The target was an OmpA family protein from Vibrio, possibly a single domain of it.

Target sequence: VSDIYALLNIDNQFAVDSAEIHPKYMGHLAEAAYILRDHPNLSLVVTGHADATGTPDYNQKLAQARAEQVKRYLTVFGITSERVTTKSVGDNLPLYEGETSAVRLTNRRVSIEVISPNSDSDSSINRNPTAGGAL

Starting binder sequence: SEMESFLRAADEAMEAGSPEQRREYQRLKREYERQRRRGEITEEIEEEFEAQIMRVMNRVVPAFEAAQ

Folding the sequences together gives this model.
């Protein structure tokens, strides 16, 4: 599970005004999707973000487009669309504050949460049948 | 390499493409390998191949057009 989370949340930045997935992140999405086939109980929430350059309405739409493109490729790689929820926060949740190039790049991203049906800290993955803890 | 990882993802994405789209992709991939073998790949040339392959992939998986 932590490997899936890392794959989905590394190299996840976008260029200015773009929802095009970078080739490196594309490879990460394909690999994560392959692993997720073995964990059908997991679902994903893909949240789109934009930096603060531009109008709030434009940033909201751009962030949604980023999340939707990620969802489309996950579906191409074999994850049913019902397992992936998209949402957009526009520029409302910056990872870092400020206006430098580095801050803006970091804020131009998707972030992905991996959701188990129980929605608690004791995920059902951790209740592997070999032990009351983990394998 | 990073380009090899990208090409594996592209291979998988193009499985959903039409035969014509897959032929276009294979032509790009073959041309990349030819230039790589001849030592002609620069950063700018590699970026052009990535852009062209992404363009083909976007026809199979259309980009979301939400910005006005």
């Amino acid at each position: 599970v932590s490997d899936i989370y890392a794959l989905l949340n590394i190299d996840n930045q976008f260029a200015v005004d773009s929802a095009e997935i970078h080739p490196k992140y594309m490879g990460h999405l394909a690999e994560a999707a392959y692993i997720l086939r073995d964990h059908p109980n997991l679902s994903l929430v893909v949240t789109g973000h934009a930096d603060a350059t531009g109008t709030p309405d434009y940033n909201q739409k751009l962030a949604q487009a980023r999340a939707e493109q990620v969802k489309r490729y996950l579906t191409v790689f074999g994850i049913t669309s019902e397992r992936v929820t998209t949402k957009s926060v526009g520029d409302n949740l910056p990872l870092y504050e400020g206006e430098t190039s580095a801050v803006r790049l970091t804020n131009r991203r998707v972030s992905i949460e991996v959701i188990s049906p129980n929605s608690d800290s004791d995920s059902s993955i951790n209740r592997n049948p070999t032990a009351g803890g983990a394998l | 390499s990073e380009m090899e990882s990208f090409l594996r993802a592209a291979d998988e994405a193009m499985e959903a493409g039409s035969p014509e789209q897959r032929r276009e992709y294979q032509r790009l991939k073959r041309e990349y390998e030819r230039q790589r073998r001849r030592g002609e790949i620069t950063e700018e040339i590699e970026e052009e191949f990535e852009a062209q392959i992404m363009r083909v992939m976007n026809r199979v998986v259309p980009a979301f057009e939400a910005a006005q």

All structures and effects on binding were derived from computational predictions, and none was measured.

In the first round, with S5->K and F6->I, predicted binding got worse than for the starting design. Binder F6, in helix 1, had packed against target P23 and M26, while S5 only grazed target G27. The variant had no reliable pose. A branched isoleucine may have covered the proline and methionine less well than a flat ring, although the lysine could also have contributed. The starting design remained the current lead.

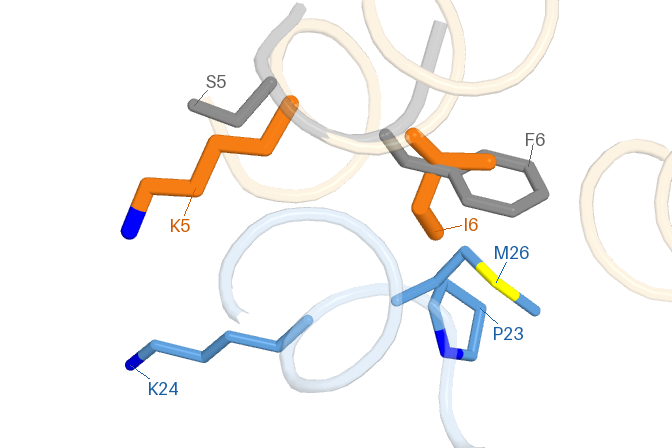
F6->I and S5->K overlaid on the earlier pose near target P23, K24 and M26, with old side chains in gray, new ones in orange and target residues in blue. Each close-up shows one of several predicted models, with close polar atoms joined by dashes; the text follows the consensus of the predictions, so the two can differ.

With F64->E and A67->D, binding was predicted to be far weaker than for the current lead. Binder F64, in helix 3, had rested on target A65 and E68 and formed a backbone hydrogen bond with Q69, whereas A67 lay at the fringe of target Y58. No dependable complex emerged. Trading a ring for a carboxylate beside target E68 plausibly removed packing and added repulsion.

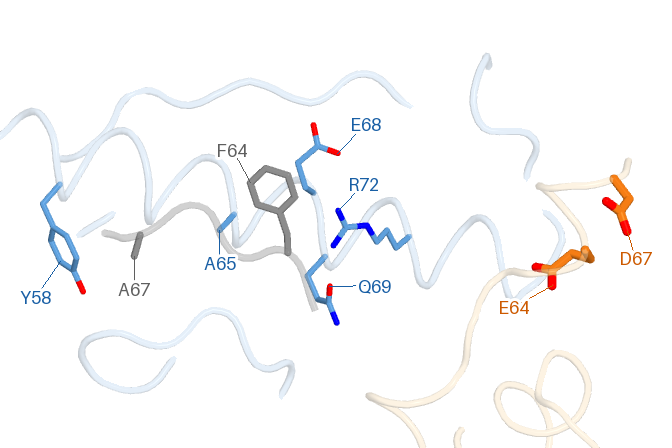
F64->E and A67->D overlaid on the earlier pose near target Y58, A65, E68, Q69 and R72.

The binder carrying F6->K and A67->Y fell far short of the current lead in predicted binding, and its placement was uncertain. Lysine brought a charge to the position that had covered the nonpolar target P23 and M26, probably a poor match. The tyrosine added bulk near target Y58, and its share of the loss was unknown.

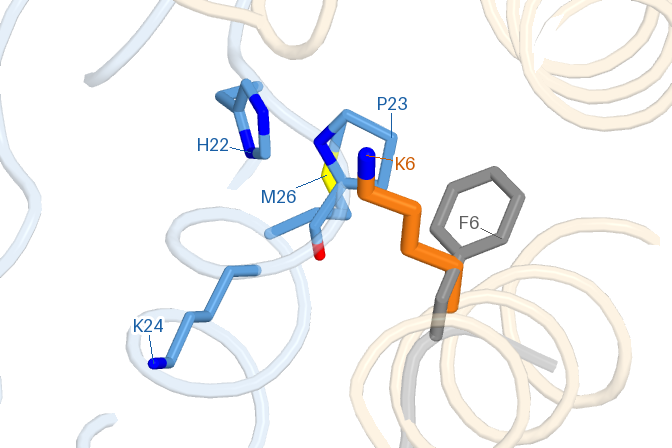
F6->K overlaid on the earlier pose near target H22, P23, K24 and M26.

For E2->S and A66->R, predicted binding stayed about where it was. Binder E2 had packed against target K24 and formed a salt bridge with it, and A66 had leaned on target K61. Neither replacement kept a stable contact, which suggested that both ends of the binder contributed little. The changes were not retained.

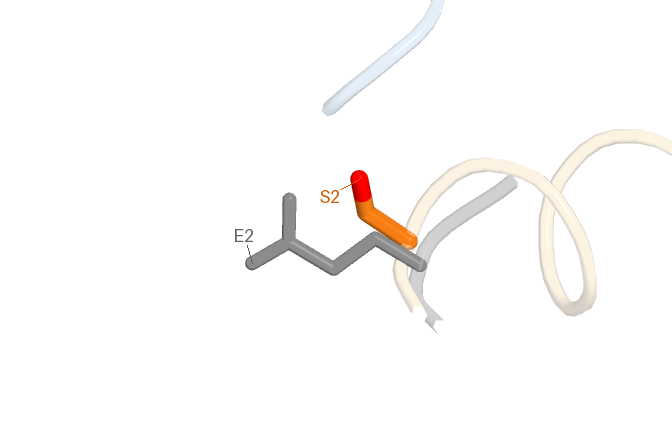
E2->S, with the old binder overlaid on the new pose and no target residue close enough to draw.

With A9->S and A63->R, computed binding came out weaker, and the pose could not be trusted. Binder A9, in helix 1, had sat against target M26 and F77, where a hydroxyl would probably lack a hydrogen-bond partner. Binder A63 had skimmed target Q69 and R72, so an arginine there may also have met a like charge.

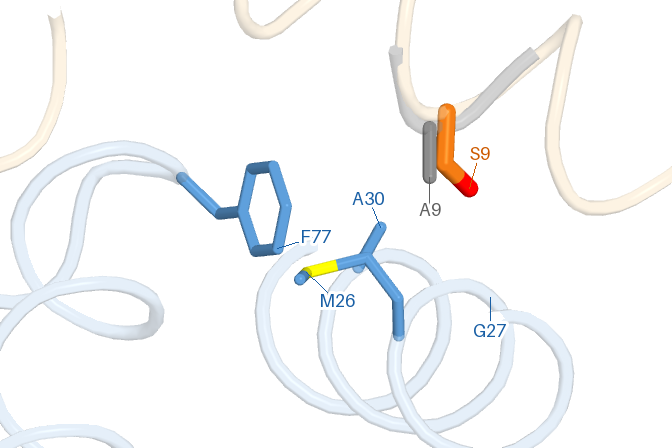
A9->S overlaid on the earlier pose near target M26, G27, A30 and F77.

The variant with F64->E and A66->Q underperformed the current lead in predicted binding and had no well-defined pose. Glutamine replaced the binder alanine that had packed on target K61. Since losing that contact had seemed harmless in round 4, the acid at binder position 64, again close to target E68, was the likelier cause.

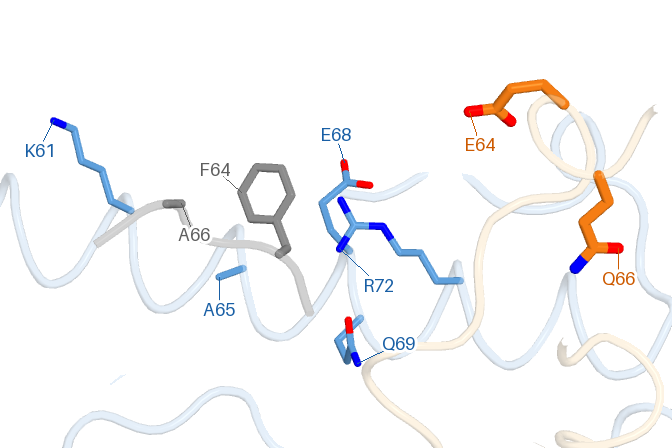
F64->E and A66->Q overlaid on the earlier pose near target K61, A65, E68, Q69 and R72.

When Q21->M and E33->L were introduced, predicted binding declined. Both positions lay in binder helix 2 and had made no consistent contact with the target, and the variant could not be placed reliably. The contacts did not explain this result.

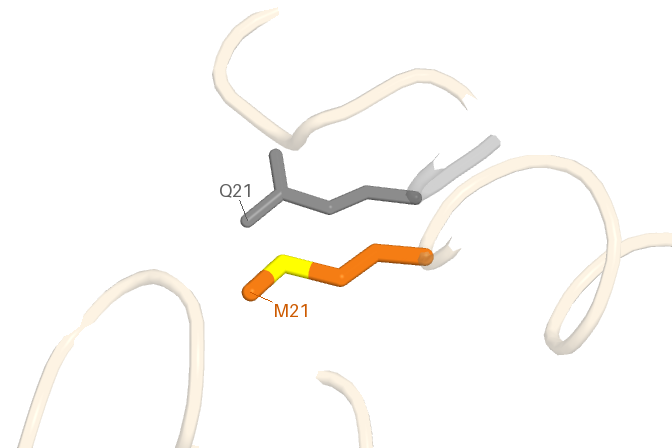
Q21->M, with no target residue close enough to draw.

With E12->Q and F64->L, modelled binding was about equal to that of the current lead. Binder Q12, in helix 1, packed on target F77 as the glutamate had. Binder L64 still rested on target A65 and E68 and also reached R72, but lacked the backbone hydrogen bond to Q69. An aliphatic side chain thus appeared workable there, at least alongside Q12. Neither change was carried forward.

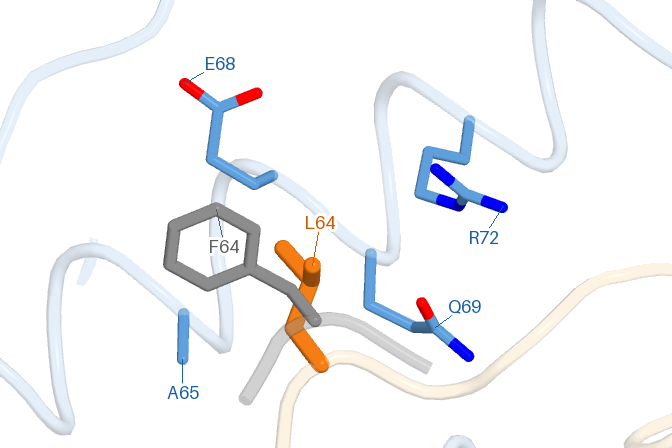
F64->L near target A65, E68, Q69 and R72.

The binder bearing E50->K and V61->A was predicted to bind less well, and its pose was doubtful. Binder V61, in helix 3, had nestled against target R72, Y73 and V76, and alanine probably left that space underfilled. The charge reversal at binder E50, which had packed on target P23, could not be assessed separately.

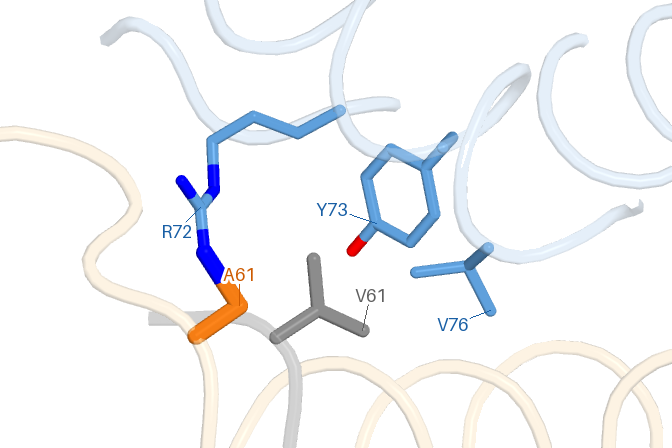
V61->A near target R72, Y73 and V76.

For S5->E and A9->I, predicted binding also dropped, with no credible pose. Isoleucine kept binder position 9 nonpolar but may have been too large for the space beside target M26 and F77. Taken with the serine result, this hinted that both size and polarity mattered. The glutamate, at the margin near target G27, remained another possible cause.

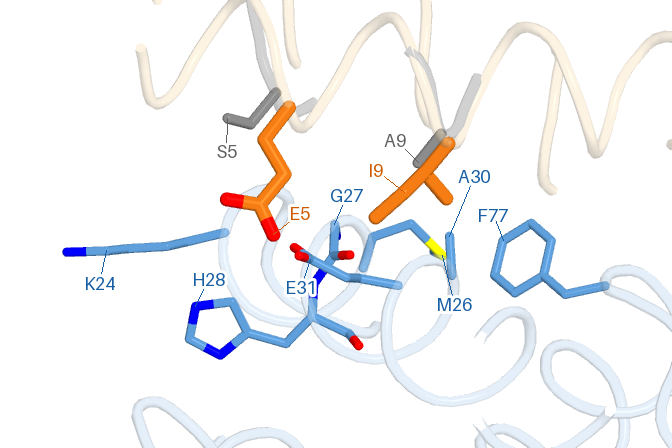
A9->I and S5->E overlaid on the earlier pose near target K24, M26, G27, H28, A30, E31 and F77.

With M54->F and Q68->D, binding was computed to be weaker, and the complex was poorly defined. Binder M54, in helix 3, had packed against target E20 and M26, and a rigid ring may have fitted less readily than the flexible methionine. The terminal binder residue, Q68, had only brushed target K61.

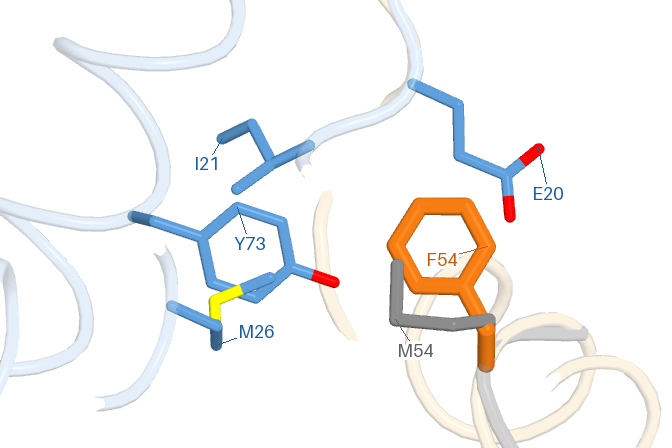
M54->F overlaid on the earlier pose near target E20, I21, M26 and Y73.

The design carrying N58->F and F64->L trailed the current lead in predicted binding and yielded no firm pose. Binder N58 had made slight contact with target Q69 and Y73. Because L64 had been tolerated in round 8, suspicion fell on the phenylalanine, which put a bulky ring with no hydrogen-bonding group beside these polar side chains.

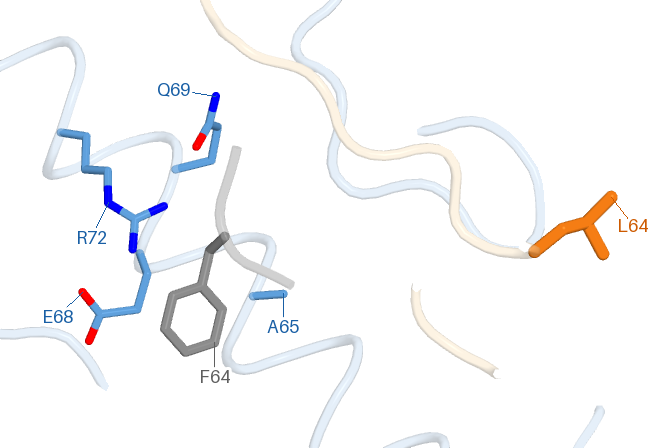
F64->L overlaid on the earlier pose near target A65, E68, Q69 and R72.

When F6->M and F64->M were combined, predicted binding got much worse, and no reliable arrangement was found. The binder lost the ring on target P23 and M26 together with the ring on target A65 and E68. Methionine preserved nonpolar character, so shape or rigidity probably mattered at one or both sites.

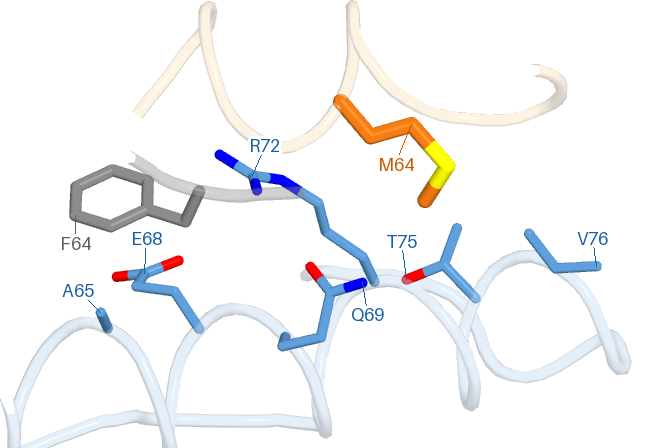
F64->M overlaid on the earlier pose near target A65, E68, Q69, R72, T75 and V76.

With E2->V and F64->W, expected binding was weaker than for the current lead, and the pose was unresolved. Valine could not form the salt bridge with target K24, but that loss had cost little in round 4. The larger indole may therefore have fitted poorly where binder F64 had met target A65 and E68.

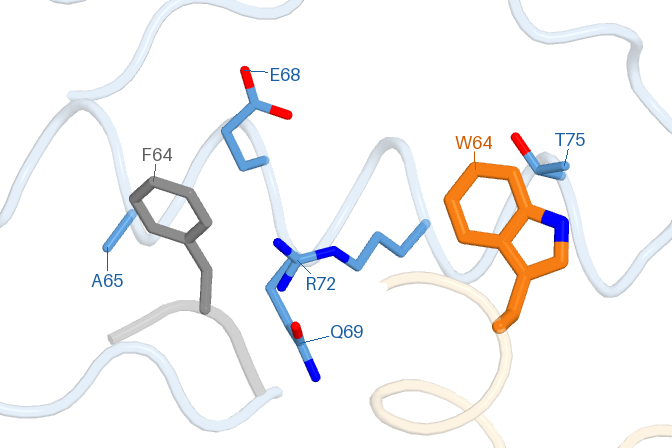
F64->W overlaid on the earlier pose near target A65, E68, Q69, R72 and T75.

The binder carrying E12->Q and A67->L outperformed the current lead in predicted binding. Binder Q12 kept the packing on target F77, and a neutral amide may have suited that ring better than a carboxylate. Binder L67 made no lasting contact, where alanine had grazed target Y58, and binder F64 lost its packing on target A65. These contacts did not account for the gain, and Q12 had brought none when paired with L64. Both changes were kept in the new current lead.

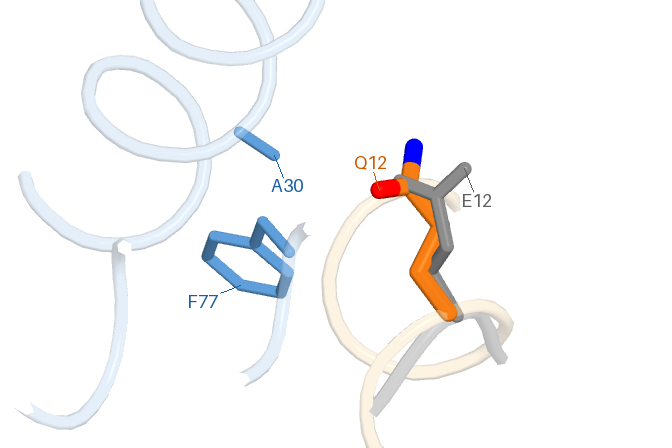
E12->Q near target A30 and F77.

For Q12->G and A63->G, predicted binding fell sharply, leaving no trustworthy pose. Glycine removed the binder side chain that had packed on target F77, as well as the methyl group at the edge of target Q69 and R72. Its flexibility may also have destabilized binder helices 1 and 3.

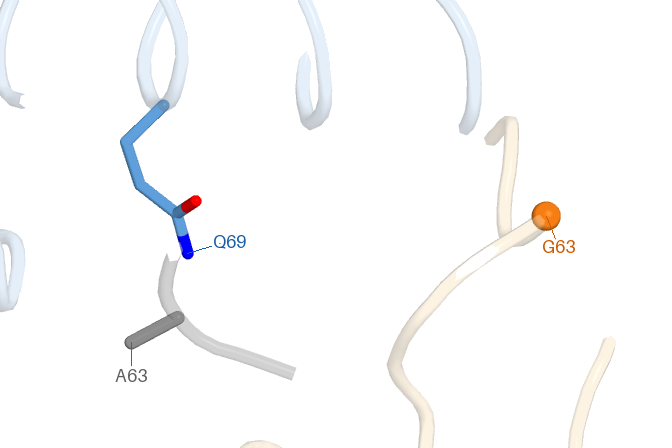
A63->G overlaid on the earlier pose near target Q69.

With A9->N and E50->D, computed binding came out far weaker, and the binder's position was uncertain. Asparagine was both larger and more polar than the alanine that had fitted against target M26, consistent with the earlier losses at this position. The shorter aspartate may also have packed less well on target P23, and both new residues favor helices less than those they replaced.

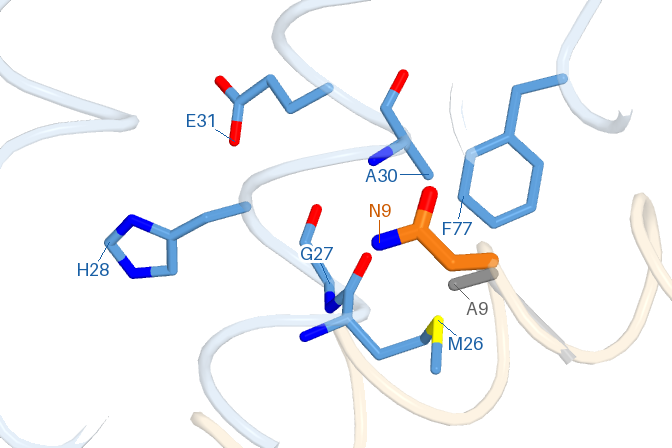
A9->N overlaid on the earlier pose near target M26, G27, H28, A30, E31 and F77.

The variant with Q12->I and E50->A roughly matched the current lead in predicted binding. Binder I12 still packed on target F77, and A50 still packed on target P23. Both contacts therefore seemed to rest on the carbon portion of the side chain, with no need for a polar tip. The current lead was unchanged.

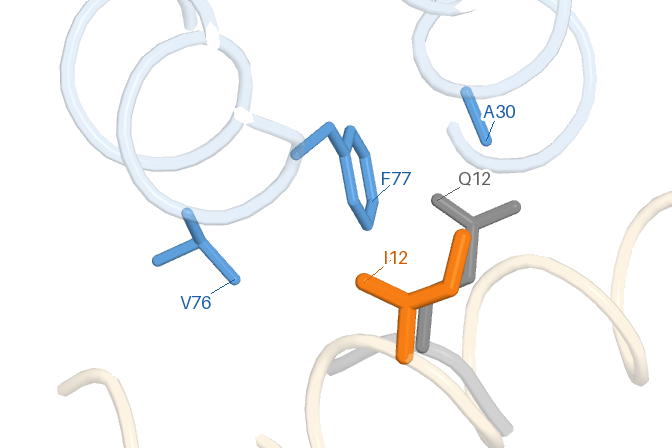
Q12->I near target A30, V76 and F77.

When E33->Y and P62->D were introduced, predicted binding got far better. Neither new residue held a steady contact with the target, although binder P62 had lightly touched target Q69 and R72. Instead, the pose shifted. Binder N58 gained hydrogen bonding to target Y73, including a backbone bond, while F64 gave up its backbone bond to target Q69 and packed on T75. Removing a proline may have let helix 3 settle differently against the target, but the two changes were not tested apart. Both were kept.

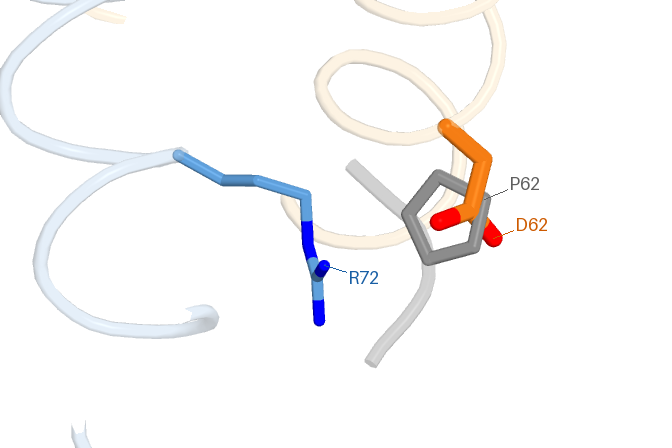
P62->D near target R72.

This variant was the best overall. It differed from the start by E12->Q, E33->Y, P62->D and A67->L, and was predicted to bind far better, with a confidently modelled interface.

Final binder sequence: SEMESFLRAADQAMEAGSPEQRREYQRLKREYYRQRRRGEITEEIEEEFEAQIMRVMNRVVDAFEALQ

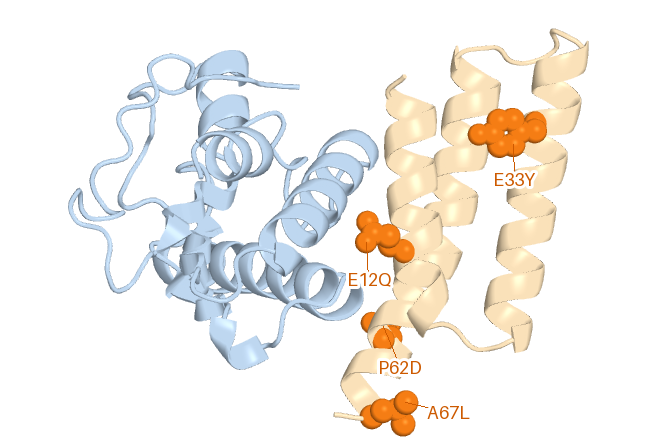
The whole final complex, with the target in pale blue, the binder in pale orange and side chains that differ from the start as orange spheres.

Overall, the predictions favored a largely nonpolar binder face formed by helices 1 and 3, although the paired changes left each position's contribution an inference. In helix 1, they favored phenylalanine at position 6 over target P23 and M26, a small alanine at 9 against target M26, and glutamine or isoleucine at 12 on target F77. In helix 3, the flexible M54 and M57 covered target M26, with M57 also reaching Y73, and V61 filled the space by target R72, Y73 and V76. Binder F64 ended on target T75 and V76, and leucine had been tolerated there in the earlier pose.

Polar contacts complemented this packing, with binder N58 hydrogen bonding to target E20 and Y73 and binder E65 forming a salt bridge with target R72. The salt bridge from binder E2 to target K24 appeared dispensable, and either glutamate or alanine served at position 50 against target P23.

The predictions disfavored variants that replaced binder F6, put a larger or polar residue at 9, shrank V61, added rings at 54 or 58, placed glutamate, methionine or tryptophan at 64, or introduced glycines into the contacting helices. They favored the design without a proline in helix 3, whose large gain came through a shifted pose and no direct contact from the new side chains.